How can one binder satisfy a surface where acidic and basic side chains lie among aromatic and aliphatic ones? It has to cover the oily groups without leaving a buried charge unpaired. That is the problem posed by this site on a bacterial DUF6883 domain-containing protein, and the binder here is a nanobody. All structures and changes in binding come from computation, with nothing measured at the bench.

Target sequence: MRIRPDATISRDKLVKYLLVSRPWDDKSVFLSRAGYTLANPDDLEHAIRELAASVGASEDARNEYGVFWRVEGELVGPLARLAVELIWMRRQINERFPFVALKPRRVPKKPAKPGDSHVA

Starting nanobody: EVQLVESGGGLVQAGESLRLSCAASGSISRIDQYGWYRQPPGKQREGVAAINDDGKEYYAESVKGRFAISKANAKNTVYLQMNSLRPEDTAVYYCKVKIYSQEYWGQGTQVTVSS

Structure prediction before any mutation:
Amino acid sequence: MRIRPDATISRDKLVKYLLVSRPWDDKSVFLSRAGYTLANPDDLEHAIRELAASVGASEDARNEYGVFWRVEGELVGPLARLAVELIWMRRQINERFPFVALKPRRVPKKPAKPGDSHVA
Amino acid sequence: EVQLVESGGGLVQAGESLRLSCAASGSISRIDQYGWYRQPPGKQREGVAAINDDGKEYYAESVKGRFAISKANAKNTVYLQMNSLRPEDTAVYYCKVKIYSQEYWGQGTQVTVSS
């Protein structure tokens, strides 16, 4: 499934949460590595929409209000690329698709050792 | 709706231990972070400890080495083991859970540490 281009991204999510320093739940230092700050929130919004348009979404979770969809990939920023998960929610009672969350994604860097495979 | 039920607070003497619990119930899909916060008398609420879904833990410097956070995902429950309690640990302790970007807070439980 692809996230629609008209999916909602709240301005407050960008400028009051993601791009603001927060203890223990801070995304702003991570985002600043790619050049996203309070000075360029439109760049972040555009990058989120570009990533969501470029890869398919998979179902992450459900509750009685709708379905959460996950997009995994890279945000391409002015200074660097960031590995991320983006979460949207498709509400059950309408077809709006609000953006919910951005999470740093861990990139695997340790290859499996040769000989760890076993025949079933 | 998400509801948080805290327990385990009380009155203890300095050097003693307490264990706080917080169980989340209701419309819970997945919990991204559990947290414990406290508000000492006449002061601003401050972070005590947090644990992410992937197990990463955070602690305030003032409690590091004395407090331990843990979780039981199958029960949607977070714990705070508080050892070597001091009078300055006296506060109302609040549970917080984060589900995606939404924050939910408990009503708080009093912890009082006498000298």
């Amino acid at each position: 499934m692809r996230i629609r281009p008209d999916a909602t991204i709240s301005r407050d999510k960008l400028v009051k949460y993601l791009l603001v320093s927060r203890p223990w739940d801070d995304k702003s230092v991570f985002l600043s590595r790619a050049g996203y700050t309070l000075a360029n929130p439109d760049d972040l919004e555009h990058a989120i929409r570009e990533l969501a348009a470029s890869v398919g979404a998979s179902e992450d979770a459900r509750n009685e209000y709708g379905v959460f969809w996950r997009v995994e990939g890279e945000l391409v920023g002015p200074l660097a690329r960031l590995a991320v998960e983006l979460i949207w929610m498709r509400r059950q009672i309408n077809e709006r698709f609000p953006f919910v969350a951005l999470k740093p994604r861990r990139v695997p860097k340790k290859p499996a050792k040769p000989g760890d495979s076993h025949v079933a | 709706e998400v509801q948080l039920v805290e327990s385990g607070g009380g009155l203890v003497q300095a050097g003693e231990s307490l264990r706080l619990s917080c169980a989340a119930s209701g419309s819970i899909s997945r919990i991204d972070q559990y947290g414990w916060y406290r508000q000492p008398p006449g002061k601003q609420r401050e972070g005590v400890a947090a644990i992410n879904d992937d197990g990463k833990e955070y602690y305030a410097e003032s409690v590091k080495g004395r407090f331990a956070i843990s979780k039981a995902n199958a029960k949607n429950t977070v714990y705070l083991q508080m050892n070597s309690l001091r009078p300055e640990d006296t506060a109302v302790y609040y549970c917080k859970v984060k589900i995606y970007s939404q924050e939910y807070w408990g009503q708080g439980t009093q912890v009082t540490v006498s000298s």

Residues are numbered sequentially along each chain, not by an antibody scheme. Each variant is built on, and compared with, the working design, meaning the best one so far.

## Tyrosine at 101

What does S101Y do in CDR3?

Predicted affinity decreases. Ser101 only grazes the target, whereas tyrosine hydrogen-bonds to the target's Asp60 and lies against its Phe68, Ile87, Ala101 and Lys103. The nanobody shifts, however, and CDR1 loses its salt bridge to Lys103 and its hydrogen bond to the target's Trp24 backbone. The new contacts apparently do not repay that loss.

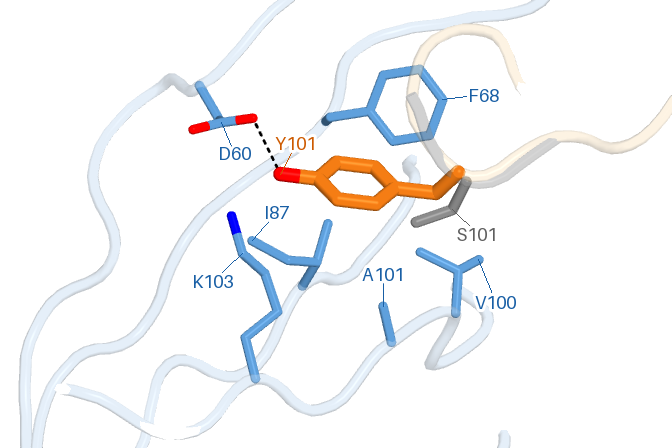
S101Y near target Asp60, Phe68 and Ile87, with the old binder laid onto the new pose (old side chain gray, new orange, target blue). The close-ups each come from a single predicted structure, whose polar contacts are dashed; only those that persist from model to model count as bonds in the text.

## Glutamate at 58

How does Y58E fare in CDR2?

It is computed to be strongly unfavorable. The binder's Tyr58 rests against the target's Trp24, and with glutamate no reliable bound arrangement emerges. A charged carboxylate is probably a poor substitute for a ring beside an indole.

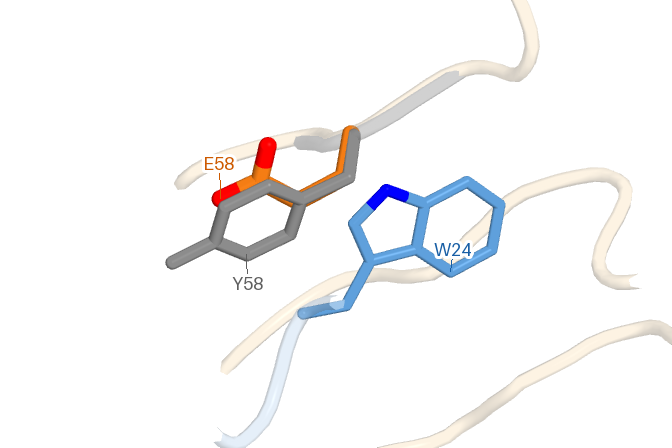
Y58E beside target Trp24, laid onto the earlier design's pose.

## Histidine and tryptophan in CDR3

What happens when K98H accompanies S101W?

Predicted affinity falls sharply, and the complex becomes uncertain. The binder's Lys98 hydrogen-bonds to the target's Tyr17 and pairs with its Asp25, a salt bridge that a shorter, mostly neutral histidine would struggle to keep. Tryptophan also adds considerable bulk at 101, so either mutation could be responsible.

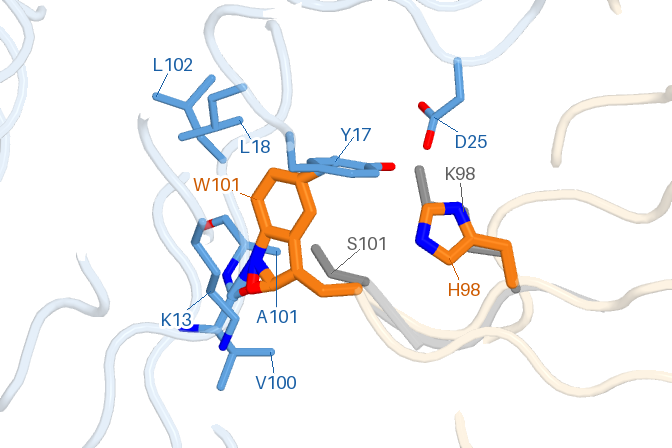
S101W and K98H near target Lys13, Tyr17 and Asp25.

## Lysine at 52

Does N52K in CDR2 make a difference?

It is expected to reduce affinity greatly, leaving no dependable pose. The binder's Asn52 has no consistent contact with the target, so the contacts do not explain this result.

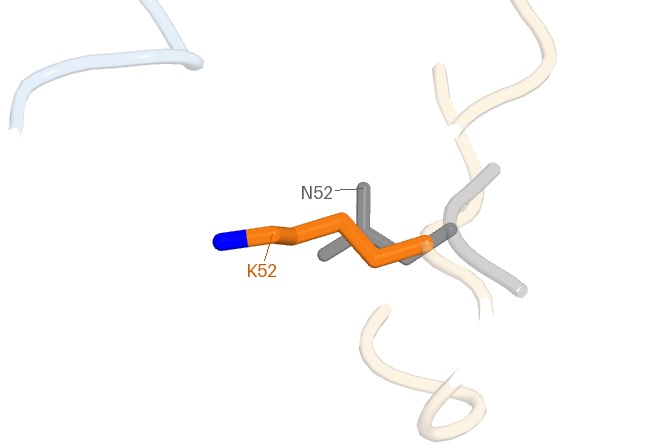
N52K, with no target residue close enough to be drawn.

## Asparagines and an arginine

What comes of combining D32N, Y58N and Y100R?

The set is computed to be highly unfavorable, with no convincing complex. In CDR1, asparagine removes the charge that pairs Asp32 with the target's Lys103. The binder also gives up the Tyr58 ring and that of Tyr100, which hydrogen-bonds to the target's Asp60 and covers its Ala61, Phe68 and Ile87. These effects cannot be separated.

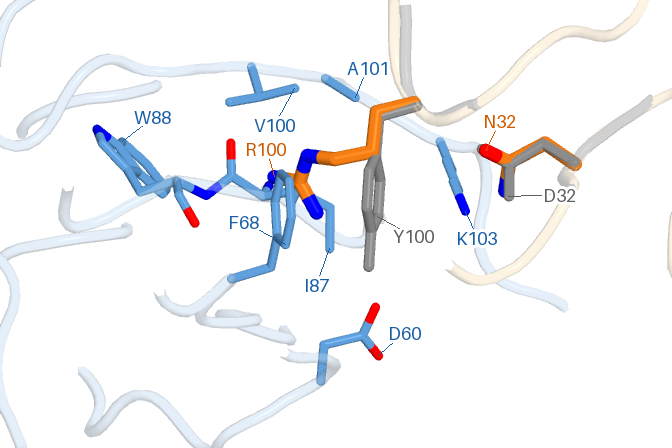
Y100R and D32N near target Asp60, Phe68 and Lys103, laid onto the earlier design's pose.

## A mutation in each loop

How do Q33Y, Y58H and Y100T act together?

Predicted affinity drops steeply, and the binder's placement is unresolved. Gln33 normally hydrogen-bonds to the backbone of the target's Trp24 while Tyr58 packs against that residue, so both contacts are put at risk. Threonine at 100 may also be too short to span the target's Asp60 and Phe68.

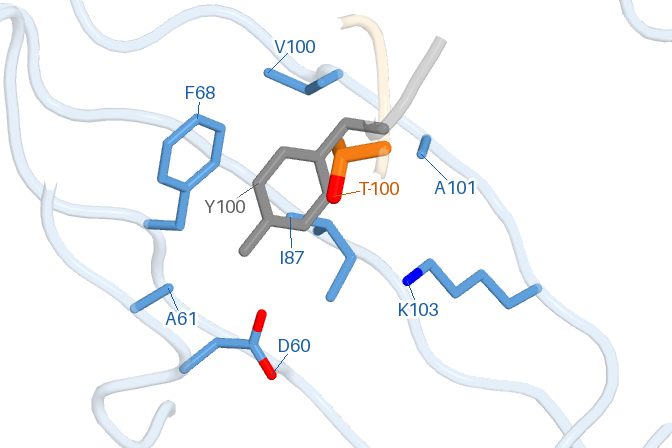
Y100T near target Asp60, Phe68 and Ile87.

## Glutamate, asparagine and methionine

What is the effect of D54E with Y58N and Y100M?

A large reduction in affinity is expected, and no trustworthy pose is found. The binder's Asp54 has no stable contact to lose, which makes the tyrosine replacements likelier causes. Methionine is hydrophobic, but it cannot donate the hydrogen bond that the target's Asp60 receives from Tyr100.

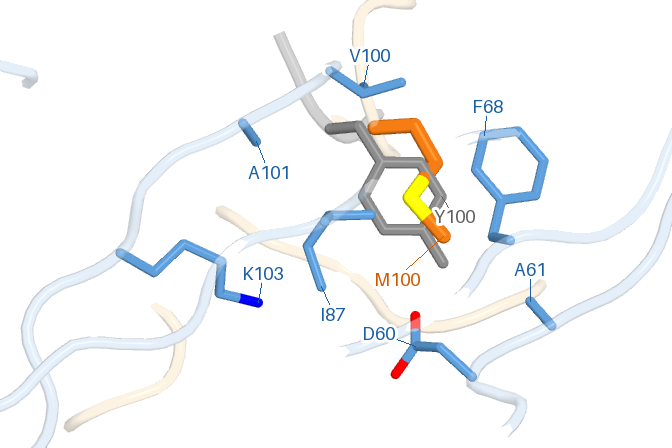
Y100M near target Asp60, Phe68 and Ile87.

## Aspartate at 101

What does S101D do in CDR3?

Predicted affinity increases. Where serine only brushes the target, aspartate forms a salt bridge with its Lys27, hydrogen-bonds to its Tyr17 and Leu102 backbone, and packs against Tyr17 and Ala101. A short carboxylate seems well matched to this cluster of donors. S101D enters the working design.

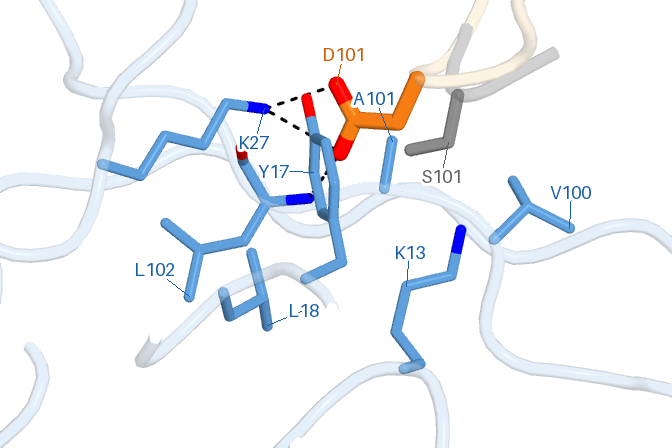
S101D among target Tyr17, Lys27, Ala101 and Leu102.

## Tryptophan, aspartate and methionine

How does the combination of Y58W, K98D and D101M fare?

It is computed to be unfavorable. The binder's Trp58 still packs on the target's Trp24 and also reaches Asp25. Asp98 keeps a hydrogen bond to the target's Tyr17 but cannot pair with Asp25. Met101 nestles among the target's Tyr17, Leu18 and Val100, giving up the Lys27 salt bridge and the Leu102 backbone bond. CDR1 loses salt bridges too, suggesting that added packing does not make up for lost charge pairs.

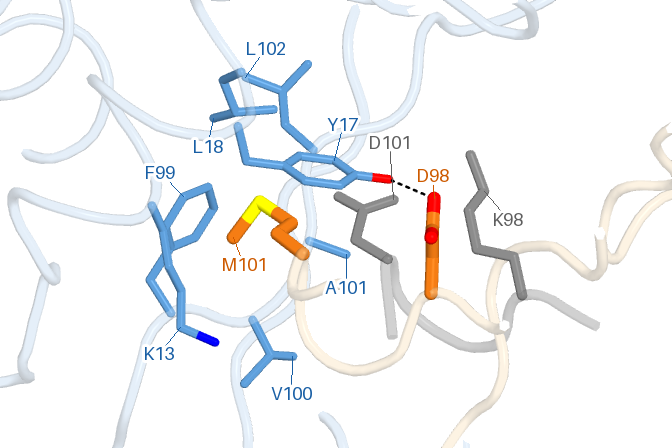
D101M and K98D near target Tyr17, Leu18, Val100 and Leu102.

## Positions 54 and 103

What happens with D54H in CDR2 and E103D in CDR3?

Together they are expected to enhance affinity. Unlike the aspartate it replaces, His54 hydrogen-bonds to and packs against the target's Arg106. The binder's shorter Asp103 loses a salt bridge to the target's Arg22 and remains near the like-charged Asp25. The histidine offers the more obvious explanation, but neither mutation is tested alone. Both are carried forward.

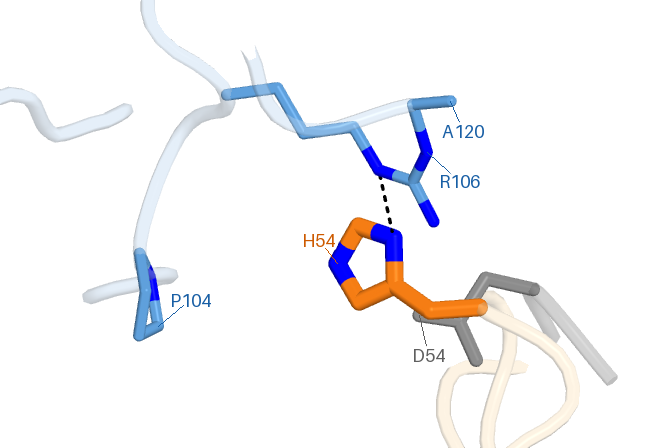
D54H near target Pro104 and Arg106.

## Aliphatic residues at 58 and 100

What follows from Y58L plus Y100A?

Predicted affinity decreases markedly, with no well-defined complex. Leucine offers the target's Trp24 no flat ring. Alanine can neither hydrogen-bond through its side chain to the target's Asp60 nor cover much of Phe68 and Ile87. Hydrophobic character alone appears insufficient for this pair of positions.

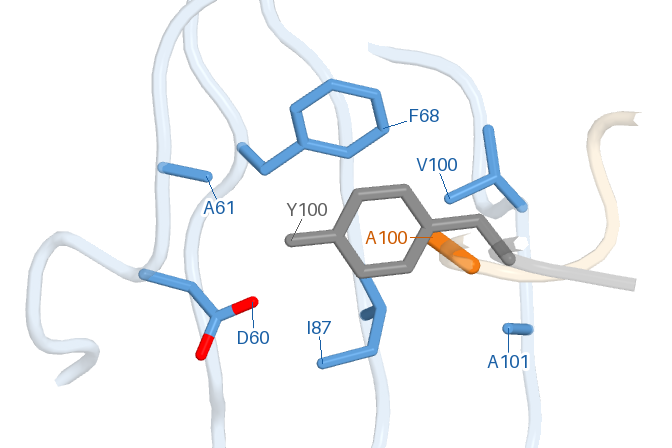
Y100A near target Asp60, Phe68 and Ile87.

## Positions 58 and 96

How do Y58I and K96N affect the design?

They are computed to be very unfavorable. Ile58 still touches the target's Trp24, while Asn96 in CDR3 loses only lysine's marginal contact with the target's Asp25. The binder's Asp101 also loses its hydrogen bond to Tyr17. These modest differences do not fully explain so large an effect.

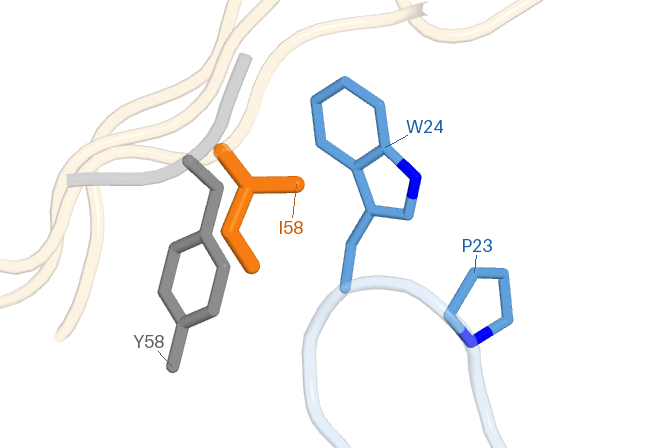
Y58I beside target Pro23 and Trp24.

## Changes in side-chain size

What results from A50G, Y100W and D101E?

Affinity is expected to fall substantially, and the pose cannot be established. Glycine removes the CDR2 methyl group that touches the target's Trp24. Tryptophan enlarges the ring against its Phe68 and Ile87, and glutamate lengthens the side chain paired with its Lys27. Any of these could disturb a close fit.

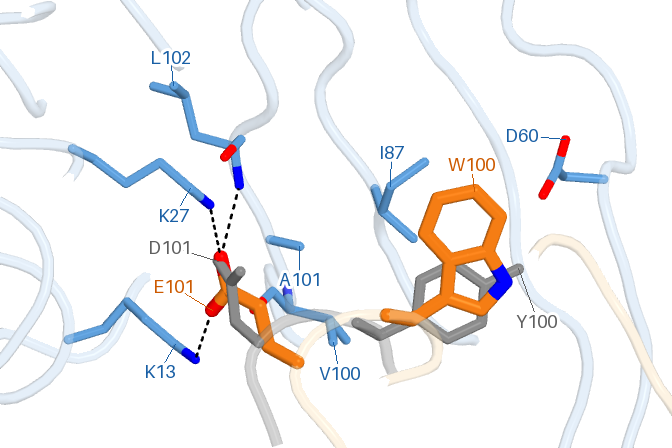
D101E and Y100W near target Lys27, Asp60, Ile87 and Leu102.

## Positions 29, 54 and 100

What do S29A, H54D and Y100H do together?

The combination is computed to be favorable. His100 keeps tyrosine's contacts with the target's Asp60, Phe68 and Ile87, and adds packing and a hydrogen bond with its Lys103. An imidazole can both donate and accept, which plausibly suits a spot between an acid and a base. Ala29 in CDR1 remains peripheral.

Restoring Asp54 gives up the target's Arg106. The binder's Arg30 and Asp53 lose salt bridges to Asp60 and Lys103 respectively, and Asp101 loses its bond to Tyr17. His100 is thus the likeliest source of the gain, though it is not isolated. All three mutations enter the working design.

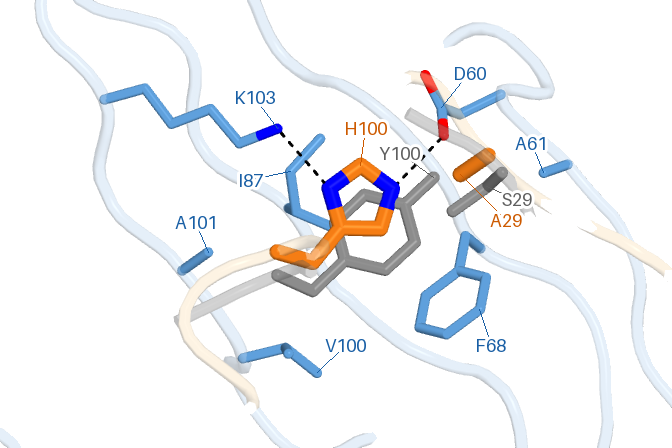
Y100H and S29A near target Asp60, Phe68, Ile87 and Lys103.

## Aspartate to tyrosine at 101

How does D101Y fare in this setting?

Predicted affinity decreases sharply. Aspartate's links to the target's Lys27 and Leu102 backbone disappear, and tyrosine settles against its Asp60, Phe68 and Ile87. As with S101Y, the nanobody shifts and CDR1 loses contacts with Lys103 and the Trp24 backbone. The ring seems to compete for the patch that position 100 normally covers.

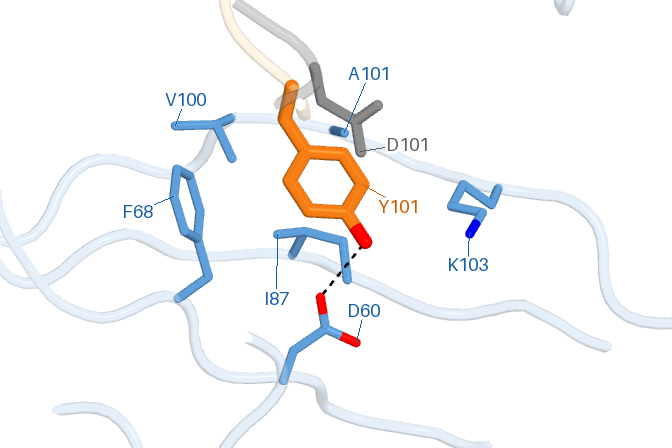
D101Y near target Asp60, Phe68 and Ile87, with the old binder laid onto the new pose.

## Threonine, phenylalanine and arginine

What is the outcome of Y58T, Y59F and K98R?

They are expected to reduce affinity considerably. Arg98 preserves the salt bridge to the target's Asp25, and both it and Asp101 gain hydrogen bonds to the target's Tyr17. Thr58 still touches the target's Trp24, and Phe59 stays as marginal as the tyrosine before it. A smaller packing surface at 58 may matter, but the contacts give no clear cause.

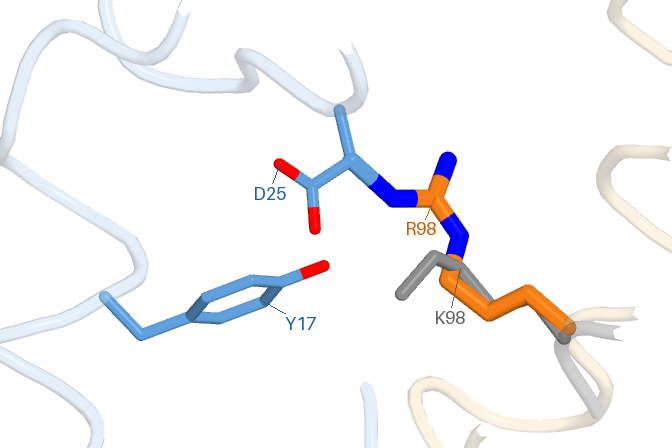
K98R near target Tyr17 and Asp25.

## Proline at 30

What does R30P do in CDR1?

It is computed to be unfavorable. Arg30 now forms a salt bridge with the target's Glu85, whereas proline makes no lasting contact, and the binder's Glu1 loses a backbone hydrogen bond with the target's Glu64. Arginine's charge pair seems worth its proximity to the target's Lys103, although proline could also distort the loop.

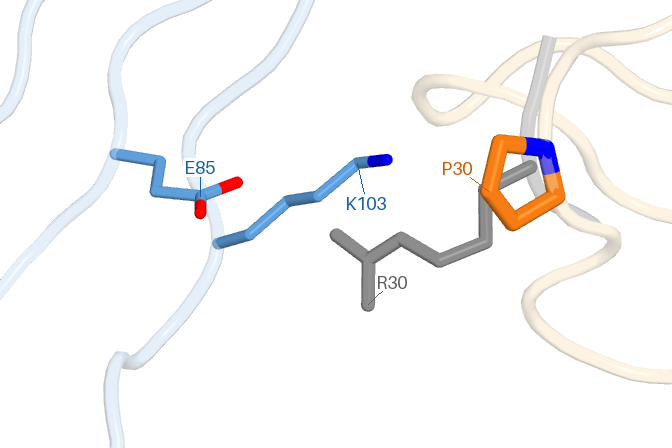
R30P near target Glu85 and Lys103.

## Positions 33, 54 and 59

What happens when Q33P joins D54E and Y59A?

Predicted affinity drops heavily, without a credible bound pose. Proline removes the Gln33 hydrogen bond to the target's Trp24 backbone and constrains CDR1. The binder's Asp54 and Tyr59 have little or no target contact, making proline the main suspect, though the others could affect the shape of CDR2.

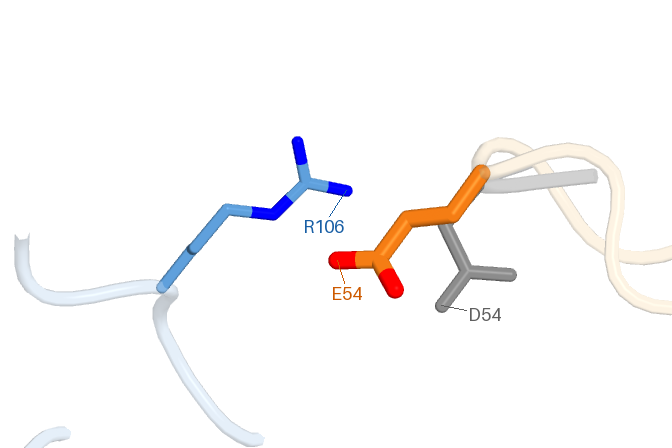
D54E near target Arg106, laid onto the earlier design's pose.

## What this target wants

The best design carries S29A, Y100H, S101D and E103D. Its modelled interface is confident, and its predicted affinity is much higher than that of the starting nanobody.

Its sequence is: EVQLVESGGGLVQAGESLRLSCAASGSIARIDQYGWYRQPPGKQREGVAAINDDGKEYYAESVKGRFAISKANAKNTVYLQMNSLRPEDTAVYYCKVKIHDQDYWGQGTQVTVSS

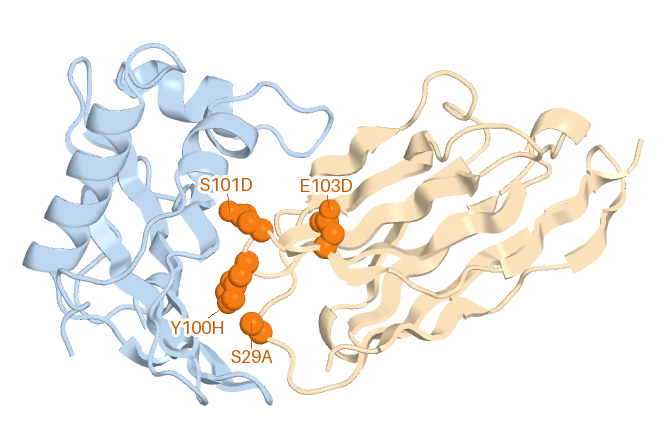
The whole final complex, with the target pale blue, the binder pale orange and side chains that differ from the start as orange spheres.

The predictions favor a short acid at binder position 101, paired with the target's Lys27 and hydrogen-bonded to its Leu102 backbone. This is the only gain traced to a single mutation. At 100, they favor a modestly sized polar ring that covers the target's Phe68 and Ile87 and bonds to its Asp60, with histidine also reaching Lys103.

Around the target's Trp24, they favor keeping the binder's Tyr58 ring, small Ala50 and hydrogen-bonding Gln33. The binder's Arg30, Asp32 and Lys98 supply complementary charges for the target's Glu85, Lys103 and Asp25, respectively. Support for positions 32, 33, 50 and 98 comes only from contacts and combined mutations.

The predictions weigh against a large aromatic residue at 101, glutamate at 58, lysine at 52 and proline at 30. Every variant that replaces Tyr58 is computed to bind less well, and extra packing is a poor predicted trade when it costs established salt bridges.